# An antibody Fv against a Stenotrophomonas DUF6508 domain-containing protein

Target sequence: MTLEPHLTREQLDCFIEYATSVLRSREAGQDVSPALEEFLAAVYAKGFVVPYDWISAYALHARDLEDAALLQSMDLDAFRRAAITHLRMDRFSEGHLKHLLQTGYFAAMAERARQLRTTLRGTP

Starting Fv, with heavy (HC) and light (LC) chains each numbered sequentially: VH: QVQLVQSGAEVKKPGASVKVSCKVSGYTFTYYAMHWVRQAPGKGLEWMGGFEFGDPGRIYAQKFQGRVTMTEDTSTDTAYMELSSLRSEDTAVYYCATTYDDPEGGKLIDPWGRGTLVTVSS VL: QSALTQPPSASGSPGQSVTISCTGTSSDFLKKSSVSWYQQHPGKAPKLMIYEDSKRLSGVPDRFSGSKSGNTASLTVSGLQAEDEADYYCSSFDLSELARVFGTGTKVTVL

Computed backbone of the complex, before any changes:
Amino acid sequence: MTLEPHLTREQLDCFIEYATSVLRSREAGQDVSPALEEFLAAVYAKGFVVPYDWISAYALHARDLEDAALLQSMDLDAFRRAAITHLRMDRFSEGHLKHLLQTGYFAAMAERARQLRTTLRGTP
Amino acid sequence: QVQLVQSGAEVKKPGASVKVSCKVSGYTFTYYAMHWVRQAPGKGLEWMGGFEFGDPGRIYAQKFQGRVTMTEDTSTDTAYMELSSLRSEDTAVYYCATTYDDPEGGKLIDPWGRGTLVTVSS
Amino acid sequence: QSALTQPPSASGSPGQSVTISCTGTSSDFLKKSSVSWYQQHPGKAPKLMIYEDSKRLSGVPDRFSGSKSGNTASLTVSGLQAEDEADYYCSSFDLSELARVFGTGTKVTVL
Repeated sequence: MTLEPHLTREQLDCFIEYATSVLRSREAGQDVSPALEEFLAAVYAKGFVVPYDWISAYALHARDLEDAALLQSMDLDAFRRAAITHLRMDRFSEGHLKHLLQTGYFAAMAERARQLRTTLRGTP
Repeated sequence: QVQLVQSGAEVKKPGASVKVSCKVSGYTFTYYAMHWVRQAPGKGLEWMGGFEFGDPGRIYAQKFQGRVTMTEDTSTDTAYMELSSLRSEDTAVYYCATTYDDPEGGKLIDPWGRGTLVTVSS
Repeated sequence: QSALTQPPSASGSPGQSVTISCTGTSSDFLKKSSVSWYQQHPGKAPKLMIYEDSKRLSGVPDRFSGSKSGNTASLTVSGLQAEDEADYYCSSFDLSELARVFGTGTKVTVL
């Protein structure tokens, strides 16, 4: 069942913009904490994150949720669910998003978001 | 300054339930989640569970699964922890603590409430 | 069942240093997660001192330093003062258990 309210282009654009800023900070060798805090604040304020049983998803599918190859098969709703799970997990597991940066999963999320963004152009 | 104000001490009999409250107050701030941690007399800290404000999900430590319920009232910025089927080994100070998003400090489990003593005795 | 093991006690004279270790019982627990350190004086709530392995919370003296290597984290308190006499706990979140773990605790005595 698709999450409500449905993800908007503007919400996905917000995710992409701020995730790119985090990646630039990492590439520049900076402490990414300020950029990660801005990313989290922006995507929450824009309404990207909605209520969802992310705890059950993580408990059952944790290994799959860090598999960058599986991101390539996610549709927009599956991507949003995976992203919400990681964003909420970071509130309990300090350094979780930094870990995803280290493994390359965060960069893969940003790239998948860009790919999915192009599919919204065909939507009526 | 963010403050967590907890409800007062409680004395309970075995088999009863207790519900501890934790009200968040203070300056303009952003907080994300509430944690509940207990400490038996002379013992260490034991995490019971937590939740993000505005999210229905609850993470309960396995030891407390089935006995603990954590709820919130967003209109009053108050979190609740209810522990049922109390036993004498549940005698402890029960703390609430938040995950706080400080622009300079990132994600912190800070501040903590002062604690609520729950004594379980016959 | 993940745990964080600390020595039960440590002591030093004023001006000396003490180092408290914190080791995960699961082989890669602390390799994947950040460690925080809490100070607790008798009768008071714990107070966050160190987060993300080595970052000091604003207002924490620079004589408190944290580090992590592999599956072991360390808190060093240099220039010991009487007020540093307290219990110290490490903590981290275990993703495999979906639970926060506190260390067994270390009582620091200032001689």

All structures and binding changes here came from computer predictions, not from experiments.

## Around target Arg88 and Phe92

The first step combined HC Y32K, HC D55S and LC F93Y, and the variant was predicted to bind far less tightly than the starting design. HC Asp55 had hydrogen-bonded to target Trp54 and formed a salt bridge with Arg88, whereas serine only grazed them. LC Tyr93 kept the phenylalanine's contacts with target Met89, Phe92 and Ser93, and HC Tyr32 had contributed little. The missing aspartate was therefore the likeliest cause, though not an isolated one.

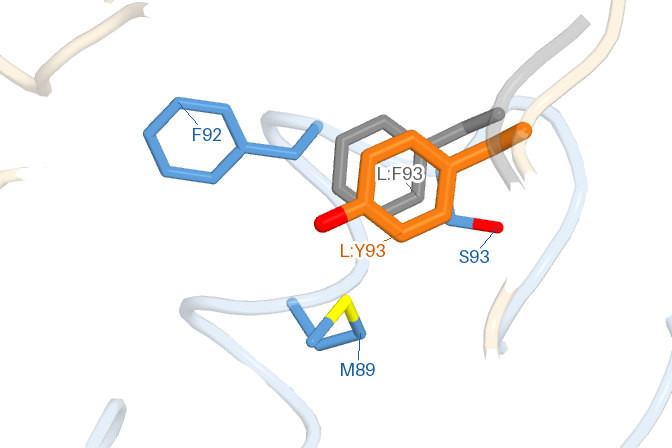
LC F93Y beside target Met89, Phe92 and Ser93, with the old side chain gray, the new one orange and target residues blue. These views use one predicted model apiece and draw its polar contacts as dashes; the text follows the consensus of the predictions, so the two can differ.

Swapping in HC E52Q and LC F93L gave a much weaker predicted binder, with no reliable placement on the target. HC Glu52 had paired with target Arg88 and Arg91 and hydrogen-bonded to Tyr44. Glutamine has a similar shape but no charge to offer the arginines, while leucine removed an aromatic ring from beside target Phe92. Either loss could have mattered.

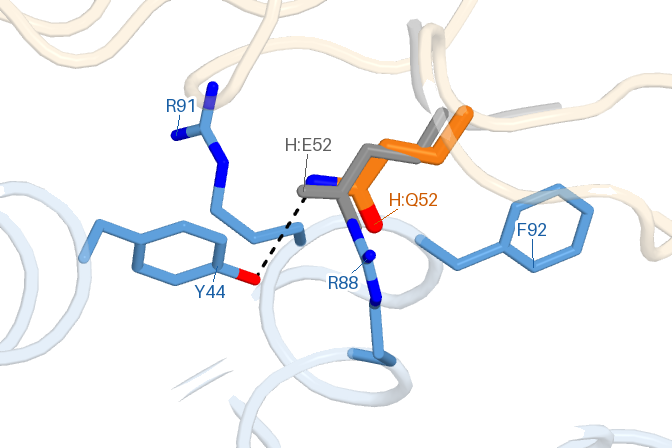
HC E52Q with target Tyr44, Arg88, Arg91 and Phe92.

With HC G50K, G106S and K107G, the modelled grip was far looser, and again the binding geometry was uncertain. HC Lys107 had bridged to target Glu37 and Asp90, which glycine cannot do. Replacing HC Gly50 with lysine may also have crowded the neighbouring target Phe92.

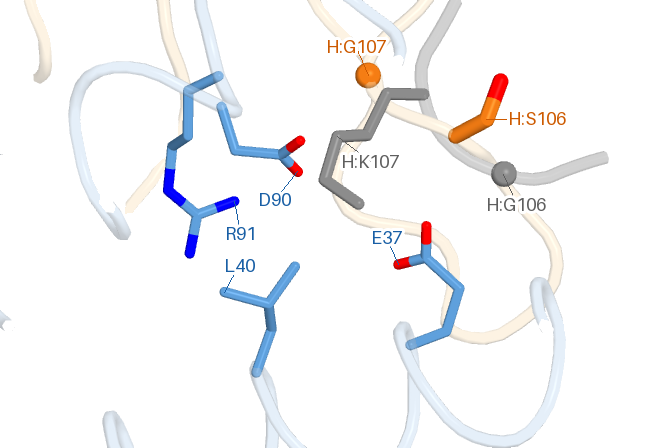
HC K107G and G106S, laid onto the earlier design's pose, with target Glu37, Leu40, Asp90 and Arg91.

The HC G54F and LC F93L variant was expected to bind far less tightly and yielded no trustworthy complex. HC Gly54 had only skimmed target Pro51, and its loop may not have accommodated a ring. Since LC F93L also appeared in the second step, losing its aromatic contacts was another plausible explanation.

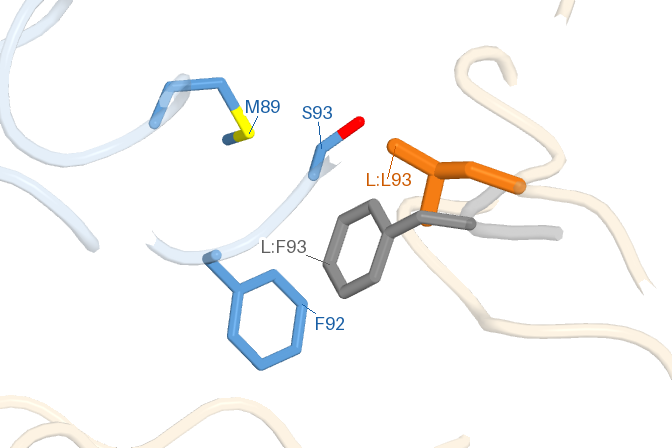
LC F93L with target Met89, Phe92 and Ser93.

## Target Pro51 to Ile55, and Glu37

Introducing HC G57M and LC R100W left a weaker predicted binder. The methionine gained contact with target Asp53, Trp54 and Ile55. However, LC Arg100 had hydrogen-bonded to the backbone of target Phe92 and paired with Glu94, while tryptophan merely brushed Phe92. Those polar losses may have outweighed the added packing.

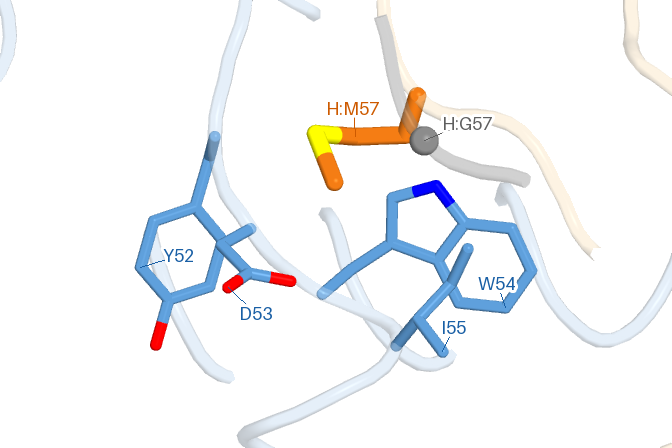
HC G57M with target Tyr52, Asp53, Trp54 and Ile55.

For HC D55Q with I59E, the computed grip was far looser, and no dependable pose emerged. The pair removed the charge facing target Arg88 and put a carboxylate where HC Ile59 had rested against target Trp54, Ile55 and Phe92. Burying a charge among such hydrophobic groups is usually costly.

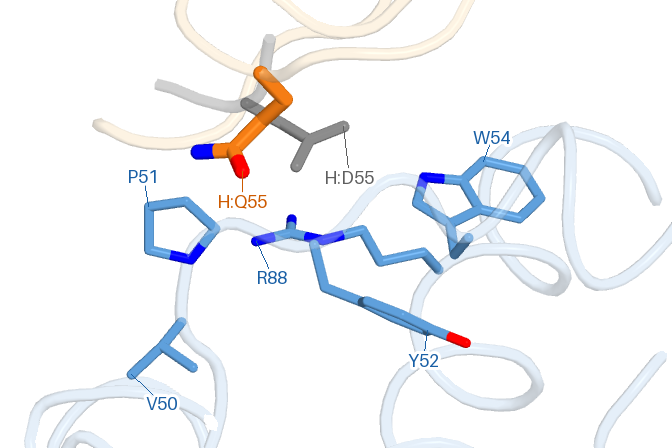
HC D55Q with target Val50, Pro51, Tyr52, Trp54 and Arg88.

The HC R58H and D101H variant was predicted to bind about as tightly as the starting design, which remained the best design so far. HC Asp101 had sat near the like-charged target Glu37, and histidine replaced that repulsion with a hydrogen bond and packing. HC position 58 stayed peripheral, so the contacts did not explain the lack of a gain.

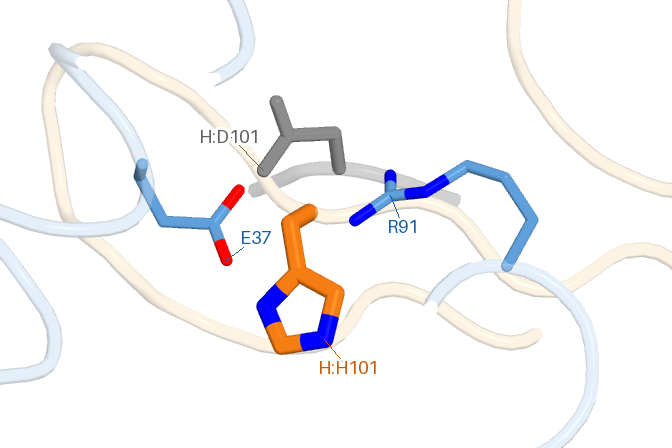
HC D101H with target Glu37 and Arg91.

Swapping in HC Y31N and P56I produced a stronger predicted binder, and both mutations were carried forward. HC Pro56 had lain against target Pro51, and isoleucine extended that contact to Tyr52. HC Asn31 came lightly against target Tyr44 and Arg91, where tyrosine had made no lasting contact. The broader hydrophobic surface plausibly helped, although the mutations were not separated.

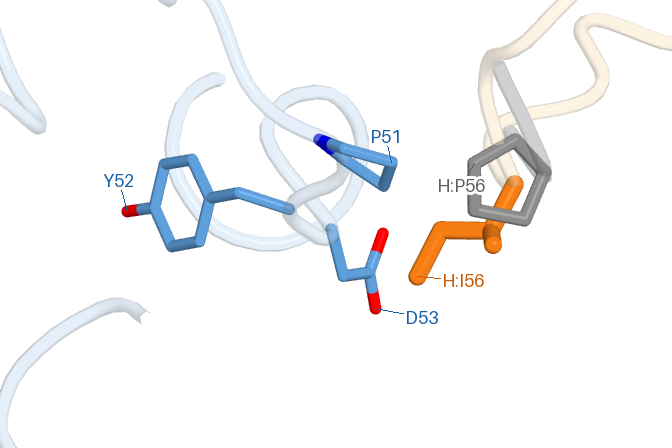
HC P56I with target Pro51, Tyr52 and Asp53.

With HC I56Q and K107R, the modelled grip was looser than that of the new best design. Glutamine retained target Pro51 but gave up Tyr52, consistent with a preference for isoleucine there. HC Arg107 kept the salt bridges to target Glu37 and Asp90 and touched more surface, but brought its positive charge close to target Arg91.

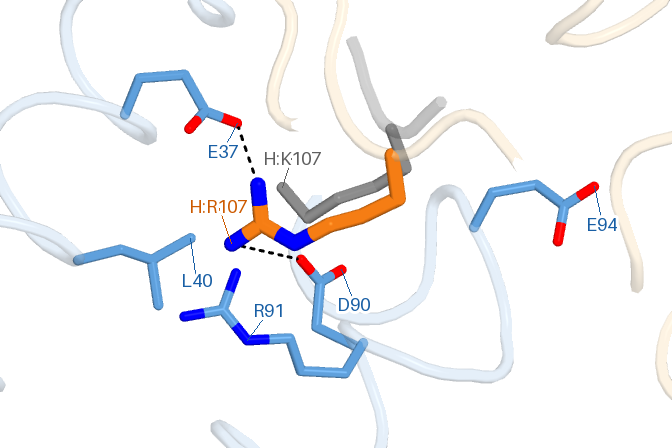
HC K107R with target Glu37, Leu40, Asp90, Arg91 and Glu94.

## Target Met89 to His96 and its surroundings

The LC K31R, K55R and L95Y variant was predicted to bind more tightly and became the best design so far. LC Leu95 had been touching only target Met89. Tyrosine also lay against target Tyr58 and hydrogen-bonded to Ser93 and His96, so its ring and hydroxyl both found partners. LC Arg55 formed a salt bridge with target Asp31, while LC position 31 stayed out of contact. The tyrosine looked like the main contributor, but the arginine may have shared the credit.

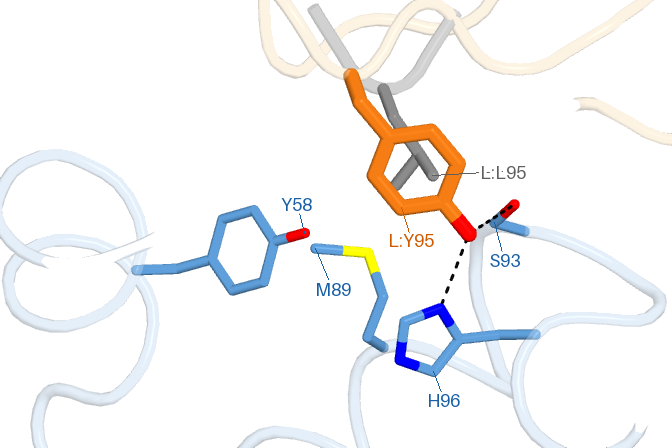
LC L95Y with target Tyr58, Met89, Ser93 and His96.

Adding HC D55Q and T99V gave a weaker predicted binder. Glutamine still hydrogen-bonded to target Arg88 but lost the salt bridge and the bond to Trp54. HC Thr99 had hydrogen-bonded to the backbone of target Arg91, which valine, lacking a hydroxyl, could not do. Both mutations thus roughly preserved size while sacrificing polar interactions.

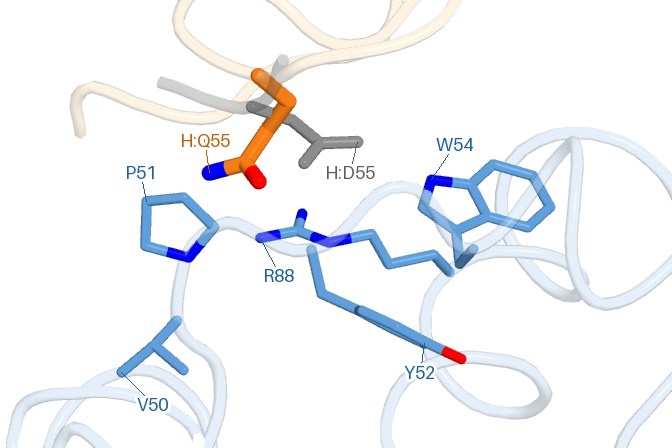
HC D55Q with target Val50, Pro51, Tyr52, Trp54 and Arg88.

With HC G57A and D101F, the computed grip was tighter, and both were kept. Alanine settled against target Trp54. Phenylalanine lay along target Glu37 without the aspartate's repulsion, at the cost of a salt bridge to Arg91. Elsewhere, LC Ser36 gained hydrogen bonds to target Glu94, while HC Lys107 lost its salt bridges. Since the earlier histidine variant had also relieved the repulsion without a net gain, improved packing may have mattered more than charge.

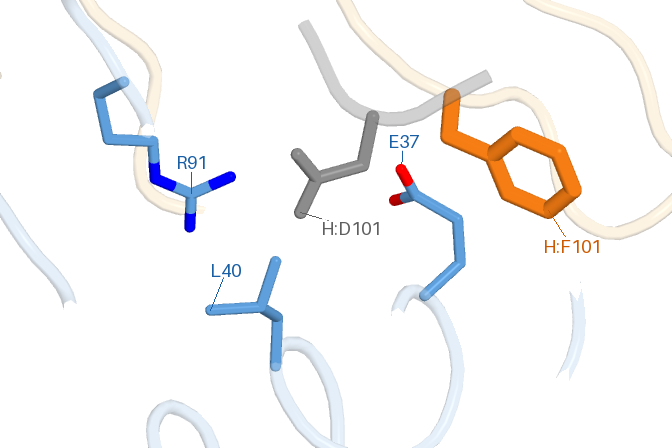
HC D101F with target Glu37, Leu40 and Arg91.

## The HC CDR2 acids and target Arg88

The variant carrying HC E52M, HC D55Y and LC L98M was expected to bind far less tightly than the best design so far. The new HC side chains made broad contact, but their predecessors' salt bridges and hydrogen bonds were gone, and HC Ile56 left target Pro51 and Tyr52. LC Met98 kept target Tyr58 while trading Ala59 for Ile55 and Met89. Packing apparently could not replace charge pairing with the target's arginines.

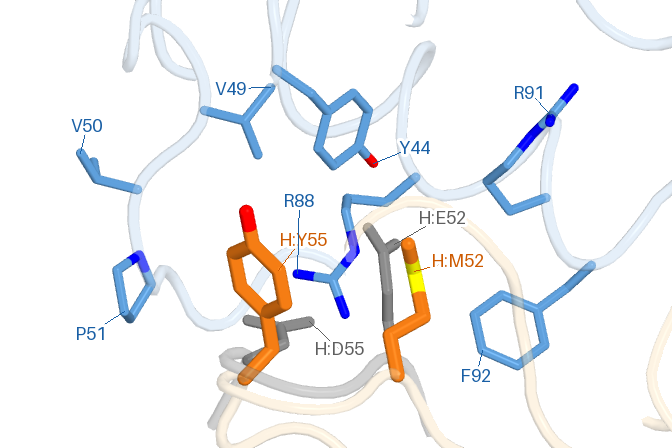
HC E52M and D55Y with target Tyr44, Val49, Val50, Pro51, Arg88, Arg91 and Phe92.

Swapping in HC N31L and D55E resulted in a weaker predicted binder. Glutamate preserved the salt bridge to target Arg88 but not the hydrogen bond to Trp54, suggesting that length mattered as well as charge. Leucine also lost the contact that HC Asn31 had by then made with target Tyr44.

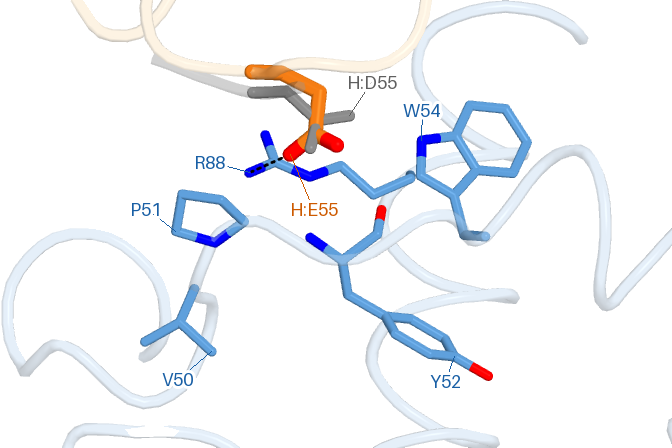
HC D55E with target Val50, Pro51, Tyr52, Trp54 and Arg88.

When HC D55E was paired with LC S36V, the modelled grip was far looser. Glutamate again missed target Trp54, and valine merely rested against target Glu94, where LC Ser36 had made hydrogen bonds. The larger drop than in the previous step hinted that the serine was important.

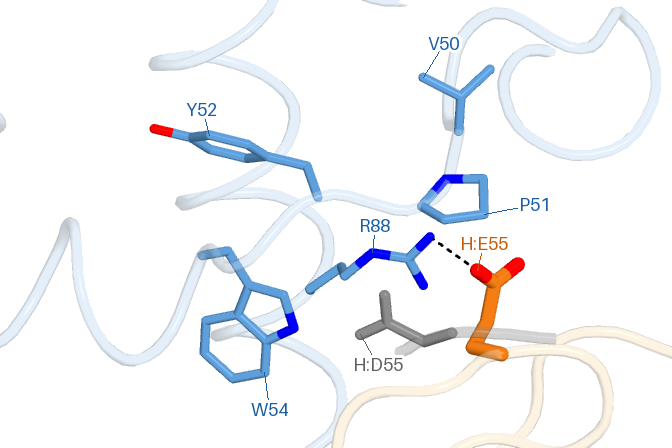
HC D55E with target Val50, Pro51, Tyr52, Trp54 and Arg88.

## The whole interface

The best design overall carried HC Y31N, P56I, G57A and D101F with LC K31R, K55R and L95Y. It had a confidently modelled interface and was predicted to bind far more tightly than the starting Fv.

Its sequence: VH: QVQLVQSGAEVKKPGASVKVSCKVSGYTFTNYAMHWVRQAPGKGLEWMGGFEFGDIARIYAQKFQGRVTMTEDTSTDTAYMELSSLRSEDTAVYYCATTYFDPEGGKLIDPWGRGTLVTVSS VL: QSALTQPPSASGSPGQSVTISCTGTSSDFLRKSSVSWYQQHPGKAPKLMIYEDSRRLSGVPDRFSGSKSGNTASLTVSGLQAEDEADYYCSSFDYSELARVFGTGTKVTVL

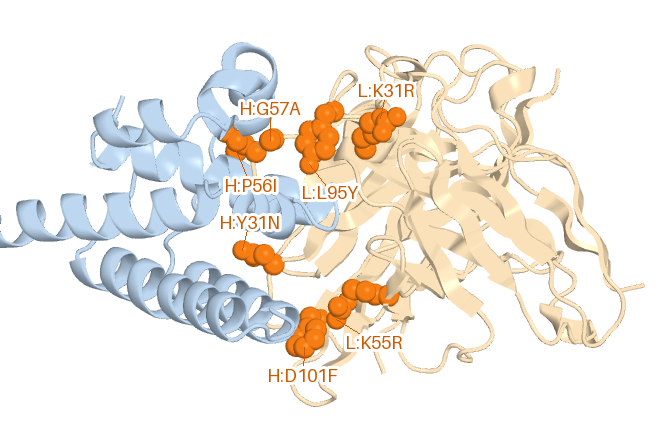
The final complex, with the target pale blue, the binder pale orange and side chains that differ from the start as orange spheres.

Although no mutation was tested singly, the predictions favor HC Glu52 and Asp55 facing the target's Arg88 and Arg91, with the short aspartate also bonding to Trp54. They favor enclosing target Phe92 with HC Ala33, His35 and Ile59 and LC Phe93, while LC Arg100 bonds to its backbone. Around this core, they favor hydrophobic HC Ile56, Ala57 and Phe101, LC Tyr95 reaching target Ser93 and His96, small LC serines at 34 and 36 beside target Glu94, and LC Arg55 opposite target Asp31. They argue against neutralizing either HC CDR2 acid, lengthening HC Asp55, placing charge in the hydrophobic patch, or trading hydrogen bonds for bulk alone.